The binder covers a patch of strands and loops on a bacterial large polyvalent protein associated domain-containing protein, a surface that mixes hydrophobic and charged side chains and takes in the C-terminal end of the sequence shown.

Target sequence: MSEQKCRKVYVPVNLDVDAEGNIRPRLIRWIDGRVYEIDRLKHKCRAASTKVGGCGIRYTVMIGGHESFLYNEDEKWFVEAKEQCL

The binder is an antibody Fv, numbered sequentially along each chain.

Starting design: VH: QVQLQQSGPRLVRPSQTLSLTCAISGDSVSSTSSIWSWIRQSPSRGLEWLGRTYYVGKWYNDYAVSVKSRITVNPDTSRNQFTLQLNSVTPEDTALYYCARSFVENLGLITGLHYWGQGTLVTVSS VL: QSALTQPASVSGSPGQSITISCTGTSSDIGAFDFVSWYQQHPDKAPKVLLYEVSRRPSGVSSRFSGSKSGNTASLTISGLQAEDQADYHCSSFARNSPLVFGGGTKLTVL

The predicted pose of the binder on its target:
């Protein structure tokens, strides 16, 4: 079983918030200036991140055809950033 | 394994456009795990990052401030390559030009430039 | 945006350890843990030795190690060998550019 190390990375996000207060994340700006536009929101629920710690509202989103988790932890937003091997 | 093969003219006259091509094998130019960059090297300036292109649902570009008004980096998915165009060149654009690839997983940490093309020496001279 | 500062040259004898410094500012090396080091032999493209300050790609010798303190990153080569004679370049993310490079260091093995 391969081990996947992750780090907790707080990221800037752009949000749409409707008149009823529902949040729809629209994009994430990565630390190197890259933009991740969110194609759609699949699901949201209260959850803890067992990989990097923390808890809040987990948004399951599609980015470029891939599913990703984005956490809203008391108005601070983070992802589980995978460490790369060369 | 990824390989990058460069092509393009080696002599360009001042005020003309420098155009170089980087052909990719072992990966797709539209891979969401790859960032495609152009770098140049000269004795006076050392290594200098010029710009990049990458695909995440759509294409994005970033360019170095020093060349931003003159540079374009374009992917070509049908030929699996990406190109550099640098307009209005002067002799100070004389350099060894490299294309290079960085690896990144979706929402992951980016690696260094771990695949490089062979280099193309471009001389800008009348 | 500022170039990263490296010594123009360093030298060492086989078997020794040497360190090459790379000094930036709080807007690049000081702000991010994304320093990379490249080895470049004459007439060859650069080859990545380290990324993320201290991570080694597969196939890179453990003789190469990296560290960072404040605005300065360091590449250490232990057990110096003749084949280590090359140019060495550092790079970092910067707030005003996705990538900036140092001026390069020529390592001579005596």

At the start, heavy-chain CDR-H2 lies along target D32 to E37. CDR-H3 reaches target W30, Y36 and I63 and follows the tail from A81 to L86, while the light chain meets target R7, I31, D32 and that same tail.

All structures and binding effects here are computed, not measured. Each trial makes one or more swaps in the working design, meaning the best so far, and is compared with it.

## Trial 1

Does heavy-chain Y54R give better affinity than the starting design has?

Result: No, predicted affinity is far poorer. This CDR-H2 tyrosine rests against target R34 and hydrogen-bonds to the V35 backbone. The variant cannot be placed reliably, but arginine would remove the ring and bring positive charge beside target R34.

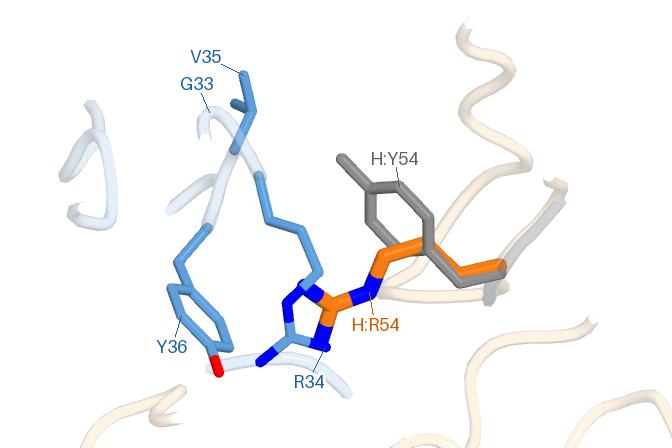
Heavy-chain Y54R overlaid on the earlier pose near target R34 and V35, with the old side chain gray, the new one orange and target residues blue. In every panel, a dashed line is a polar contact in that particular model; the text goes by what most predictions agree on, which may be fewer bonds.

## Trial 2

Does light-chain P98Q impair binding?

Result: Yes, predicted binding is impaired. The proline only grazes target D32, and the variant's pose is uncertain, so contacts explain little. Its rigid ring may help shape CDR-L3.

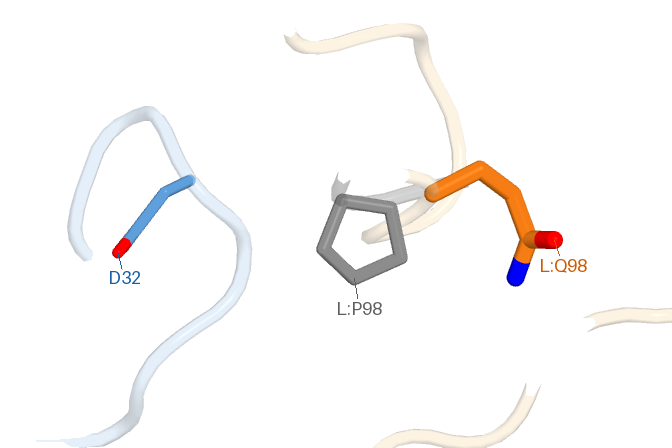
Light-chain P98Q overlaid on the earlier pose beside target D32.

## Trial 3

Does binding get worse or better with heavy-chain E105R + light-chain R55P?

Result: Worse, the prediction says. Heavy-chain E105 touches target Q84, while light-chain R55 forms a salt bridge with target E83. No dependable pose emerges. Proline cannot keep that bridge, but the charge reversal in CDR-H3 could also be responsible.

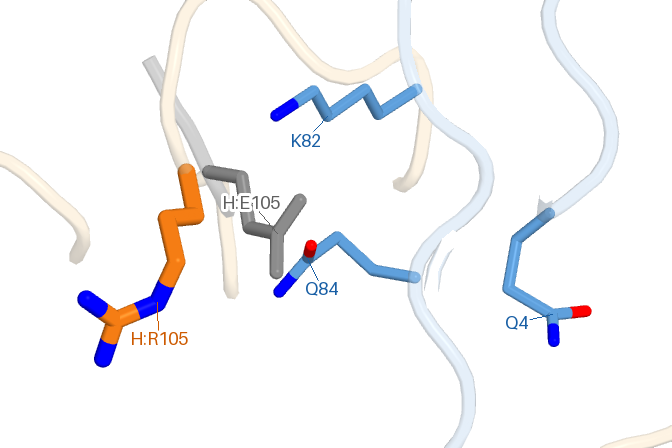
Heavy-chain E105R with target Q4, K82 and Q84.

## Trial 4

Does heavy-chain G57S + light-chain F93I do anything to binding at all?

Result: Yes, it strengthens predicted binding, and both swaps enter the working design. In CDR-H2, serine keeps glycine's faint contact with target G64 and also brushes D39. In CDR-L3, isoleucine leans on target D32 as phenylalanine does. These small differences do not explain the gain, and neither swap can be credited alone.

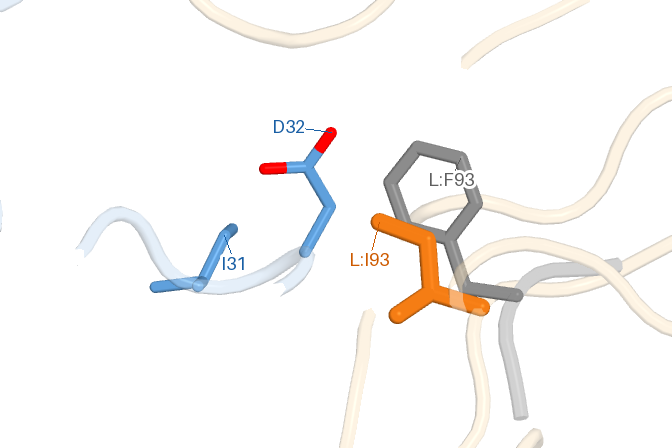
Light-chain F93I with target I31 and D32.

## Trial 5

What is the predicted effect of heavy-chain L107G on complex formation?

Result: Complex formation is predicted to be strongly disfavoured. This CDR-H3 leucine nestles among target W30, Y36, I63 and V79. The variant has no trustworthy pose, but glycine presumably leaves that hydrophobic patch unfilled and loosens the loop.

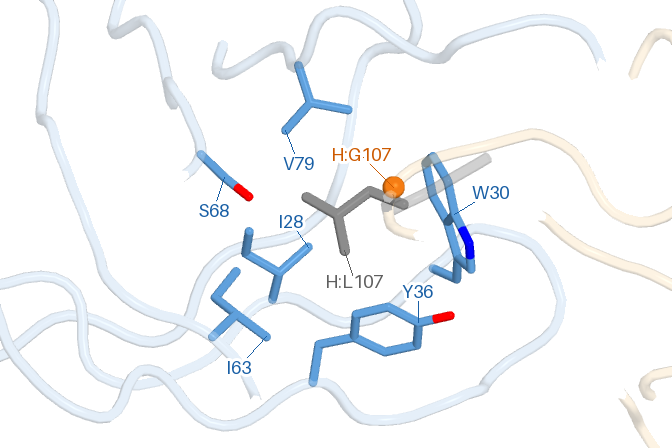
Heavy-chain L107G among target W30, Y36, I63 and V79.

## Trial 6

Does heavy-chain V104E give better affinity than the working design has?

Result: Yes, far better predicted affinity, and the swap is kept. Valine in CDR-H3 simply touches target R34, whereas glutamate forms a salt bridge with it, apparently outweighing the like charge of nearby target D32. The surroundings shift too: heavy-chain N106 and L107 gain backbone hydrogen bonds to target K82 and Y36 respectively, though the leucine loses touch with target I63.

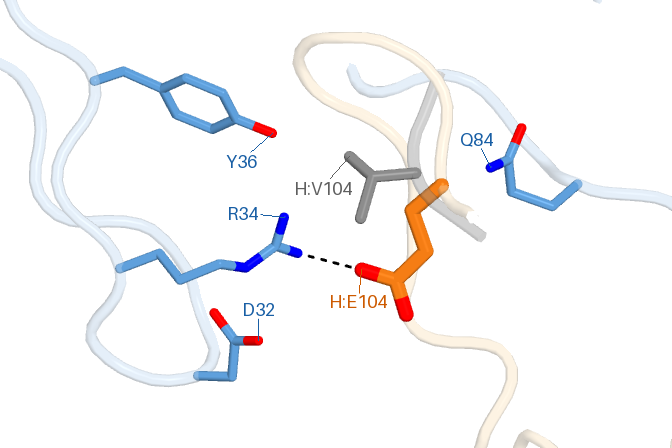
Heavy-chain V104E with target D32, R34, Y36 and Q84.

## Trial 7

Does heavy-chain L109P impair binding?

Result: Yes, modelled binding is severely impaired. This CDR-H3 leucine lies against target R7 and A81 to E83, and its backbone hydrogen-bonds to that of K82. Proline trades all this for contact with target Q84. It has no backbone NH to donate, which probably compounds the lost packing.

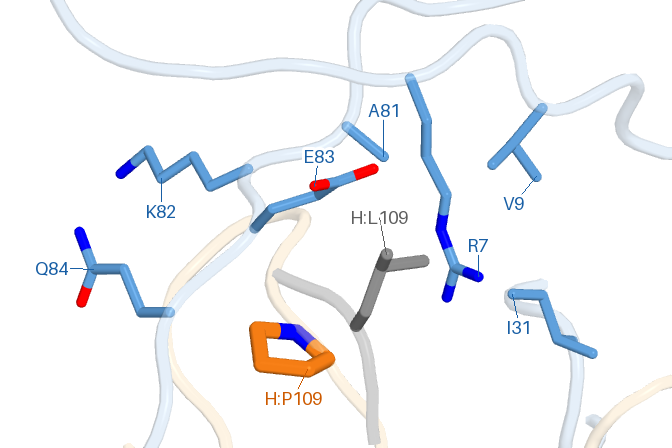
Heavy-chain L109P with target R7 and A81 to Q84.

## Trial 8

Is binding worse or better with heavy-chain Y60N+L109Y?

Result: Much worse, by prediction. In CDR-H2, heavy-chain Y60 covers target V35 and hydrogen-bonds to E37, while the shorter asparagine scarcely reaches V35. Tyrosine at heavy-chain 109 keeps the backbone bond to target K82, but gives up packing against K82 and E83 as it reaches V9. Either swap could account for the drop.

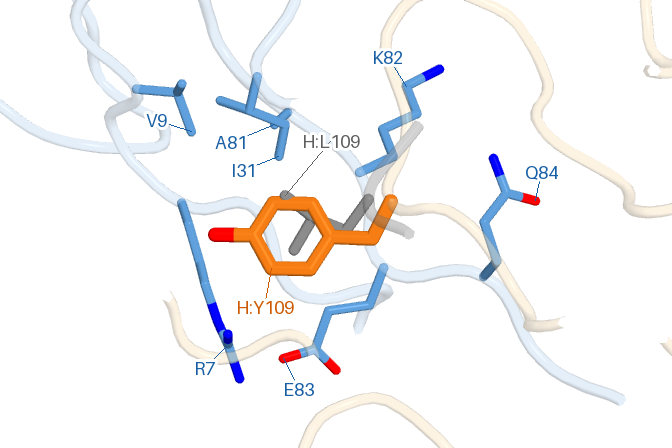
Heavy-chain L109Y with target R7, V9 and A81 to Q84.

## Trial 9

Does heavy-chain Y54I change binding at all?

Result: Yes, it greatly weakens predicted binding. Isoleucine lacks both the ring that meets target R34 and a hydroxyl to offer the V35 backbone, and the variant's placement is unclear. Since arginine also fares badly, the position seems to depend on tyrosine's shape and hydrogen bonding.

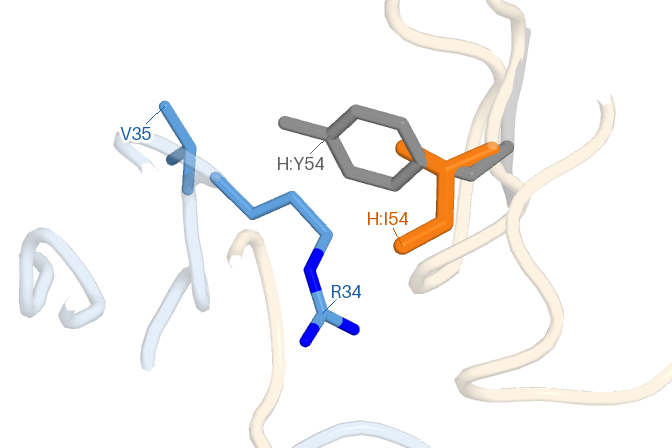
Heavy-chain Y54I overlaid on the earlier pose near target R34 and V35.

## Trial 10

How is heavy-chain L109V expected to affect complex formation?

Result: It is expected to disfavour it strongly. Valine retains the backbone bond to target K82 and adds one to Q84, but no longer reaches R7. Heavy-chain S57 and N106 also lose hydrogen bonds to the target. Backbone pairing alone appears insufficient without leucine's length and shape.

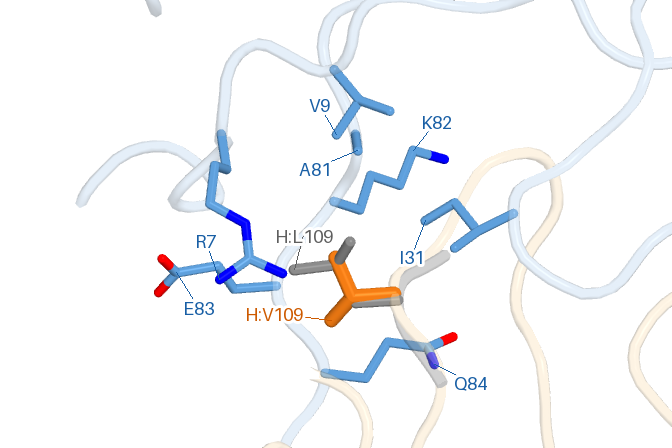
Heavy-chain L109V with target R7 and A81 to Q84.

## Trial 11

Does heavy-chain I35L+L109Y give better affinity than the working design has?

Result: No, computed affinity is far poorer. In CDR-H1, leucine preserves isoleucine's contact with target R34. The new tyrosine hydrogen-bonds to target R7 and Q84, but loses A81 and the K82 backbone pairing. Both variants carrying this tyrosine do poorly, suggesting it is too bulky, although neither isolates it.

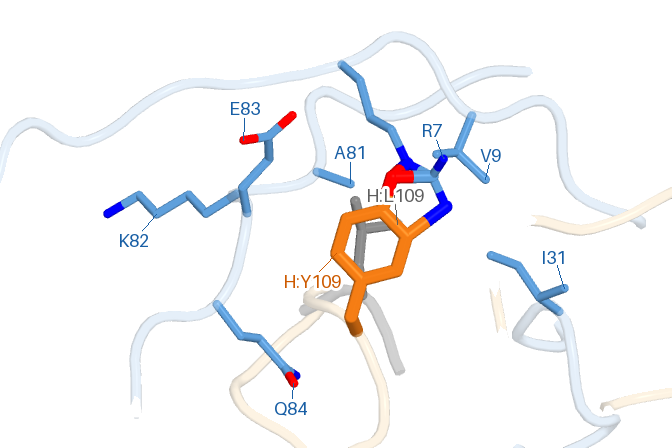
Heavy-chain L109Y beside target R7, K82, E83 and Q84.

## Trial 12

Does heavy-chain H114E impair binding?

Result: No, predicted binding is about the same, and the working design keeps histidine. Either side chain rests against target L86 from this CDR-H3 position, so the contact seems to depend little on charge.

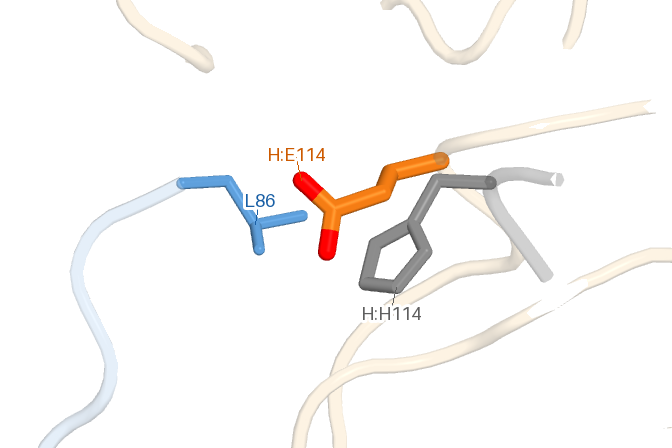
Heavy-chain H114E beside target L86.

## Trial 13

Does binding get worse or better with heavy-chain N106I?

Result: Better, according to the prediction, so the swap is carried forward. The CDR-H3 asparagine hydrogen-bonds to the target I63 backbone and, through its own backbone, to K82. Isoleucine instead settles against target Y36, I63 and H66. Covering this largely nonpolar surface is plausibly worth more than hydrogen bonds that water could also supply.

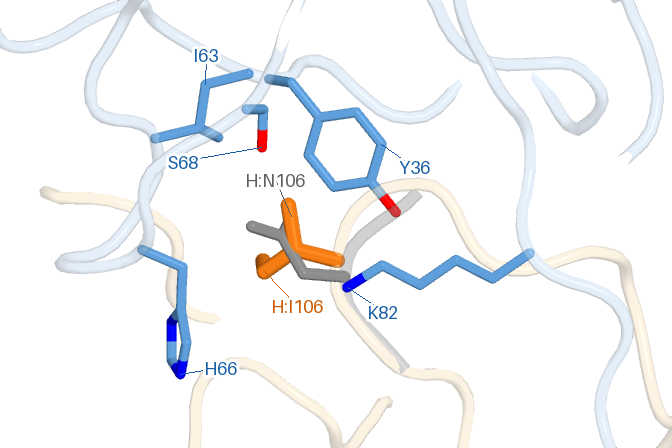
Heavy-chain N106I with target Y36, I63, H66 and K82.

## Trial 14

Does heavy-chain R52P+L107I do anything to binding?

Result: Yes, it sharply weakens modelled binding. In CDR-H2, heavy-chain R52 holds target D32 through a salt bridge and a hydrogen bond to its backbone, which proline cannot reproduce. Isoleucine, branched nearer the backbone than leucine, may also fit target W30, Y36 and V79 less well. The pose is unresolved, and the effects cannot be separated.

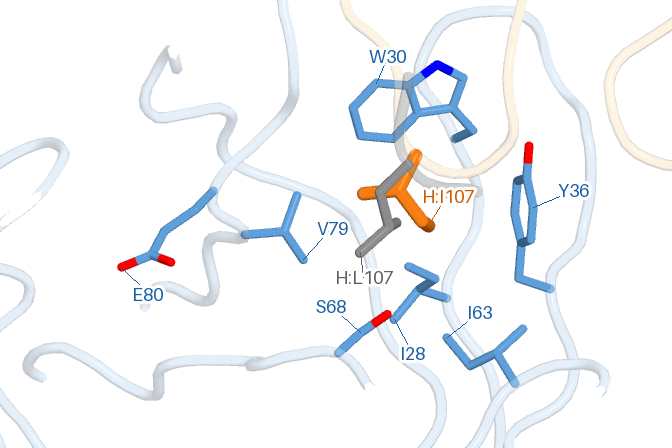
Heavy-chain L107I among target W30, Y36, I63 and V79.

## Trial 15

What is predicted for complex formation with heavy-chain L109V, now that heavy-chain I106 is present?

Result: It is again predicted to be strongly disfavoured. Valine keeps the backbone pairing with target K82 but loses leucine's contacts with R7 and A81. The repeat on a different background supports the idea that side-chain reach matters here.

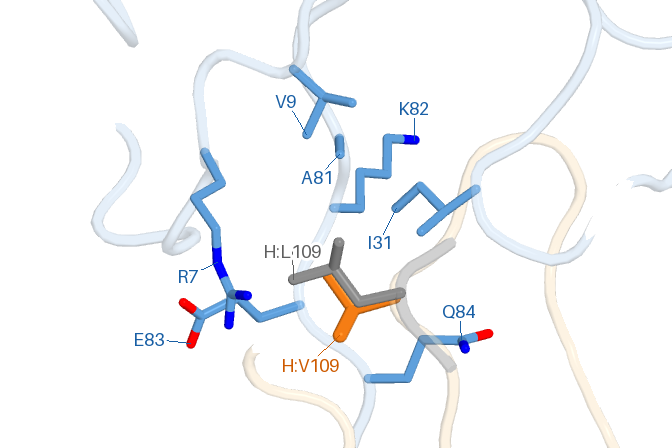
Heavy-chain L109V beside target R7, A81, K82 and E83.

## Trial 16

Does heavy-chain R52Y+E104Q give better affinity than the working design has?

Result: No, far poorer predicted affinity. The swaps remove the charges that pair with target D32 and R34 respectively. Losing those salt bridges is a likely cause, though the variant yields no reliable structure and each swap's share is unknown.

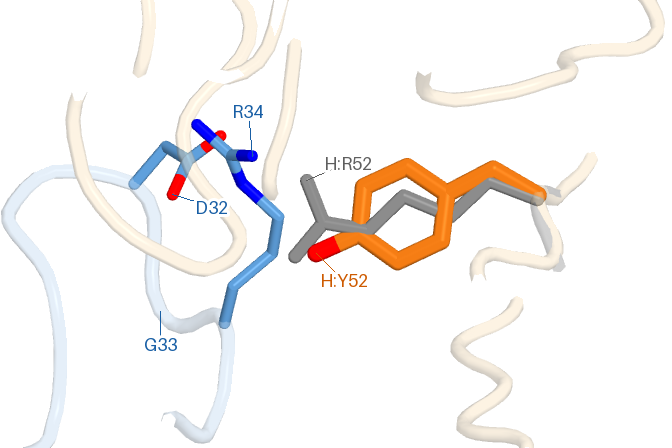
Heavy-chain R52Y overlaid on the earlier pose near target D32, G33 and R34.

## Trial 17

Does light-chain P98N impair binding?

Result: Yes, predicted binding is badly impaired. Proline only skims target D32, and asparagine makes no consistent target contact, a difference too small to explain the drop. Glutamine is also unfavourable here, which fits a role for proline in holding CDR-L3 in shape.

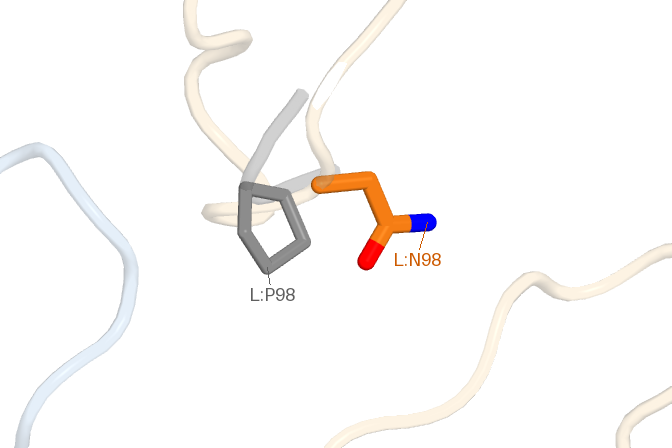
Light-chain P98N, with the old binder overlaid on the new pose and no target residue close enough to draw.

## Trial 18

Is binding worse or better with heavy-chain V56R+Y60F?

Result: Much worse, as computed. Arginine keeps valine's contact with target Y36 but brings positive charge close to target R34. Phenylalanine touches target V35 and E37, yet lacks the hydroxyl for tyrosine's hydrogen bond to E37. Repulsion, the missing bond or both may be responsible.

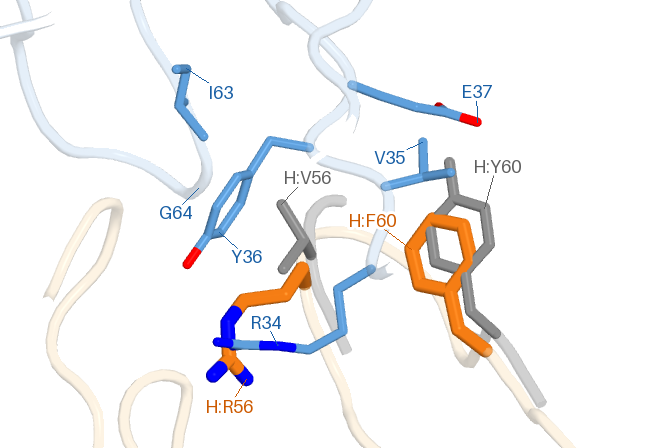
Heavy-chain V56R+Y60F with target R34, V35, Y36 and E37.

## The final design

The best design overall comes from trial 13 and carries heavy-chain G57S+V104E+N106I and light-chain F93I. It is predicted to bind far better than the start, and its interface is modelled with confidence.

Final design: VH: QVQLQQSGPRLVRPSQTLSLTCAISGDSVSSTSSIWSWIRQSPSRGLEWLGRTYYVSKWYNDYAVSVKSRITVNPDTSRNQFTLQLNSVTPEDTALYYCARSFEEILGLITGLHYWGQGTLVTVSS VL: QSALTQPASVSGSPGQSITISCTGTSSDIGAFDFVSWYQQHPDKAPKVLLYEVSRRPSGVSSRFSGSKSGNTASLTISGLQAEDQADYHCSSIARNSPLVFGGGTKLTVL

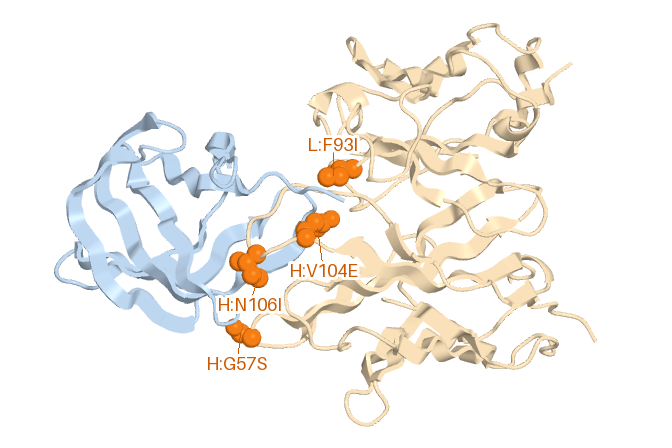
The whole final complex, with the target pale blue, the binder pale orange and side chains that differ from the start as orange spheres.

## What does this target want from a binder?

The predictions favour a hydrophobic stretch in heavy-chain CDR-H3: isoleucine at 106 against target Y36, I63 and H66, leucine at 107 against target W30, Y36 and V79, and leucine at 109, reaching target R7 while pairing with the K82 backbone.

Beside it, they favour complementary charges, with heavy-chain E104 facing target R34 and heavy-chain R52 facing target D32. Tyrosines at heavy-chain 54 and 60 combine packing with hydrogen bonds along target R34 to E37. The evidence for heavy-chain 52 and 60 comes only from paired swaps, as does that for heavy-chain S57 with light-chain I93. Heavy-chain 114 accepts histidine or glutamate.

The predictions argue against replacing heavy-chain Y54 or light-chain P98, stripping the side chain from heavy-chain 107, and putting valine or proline at heavy-chain 109. Less directly, they discourage tyrosine at that position and extra positive charge near target R34.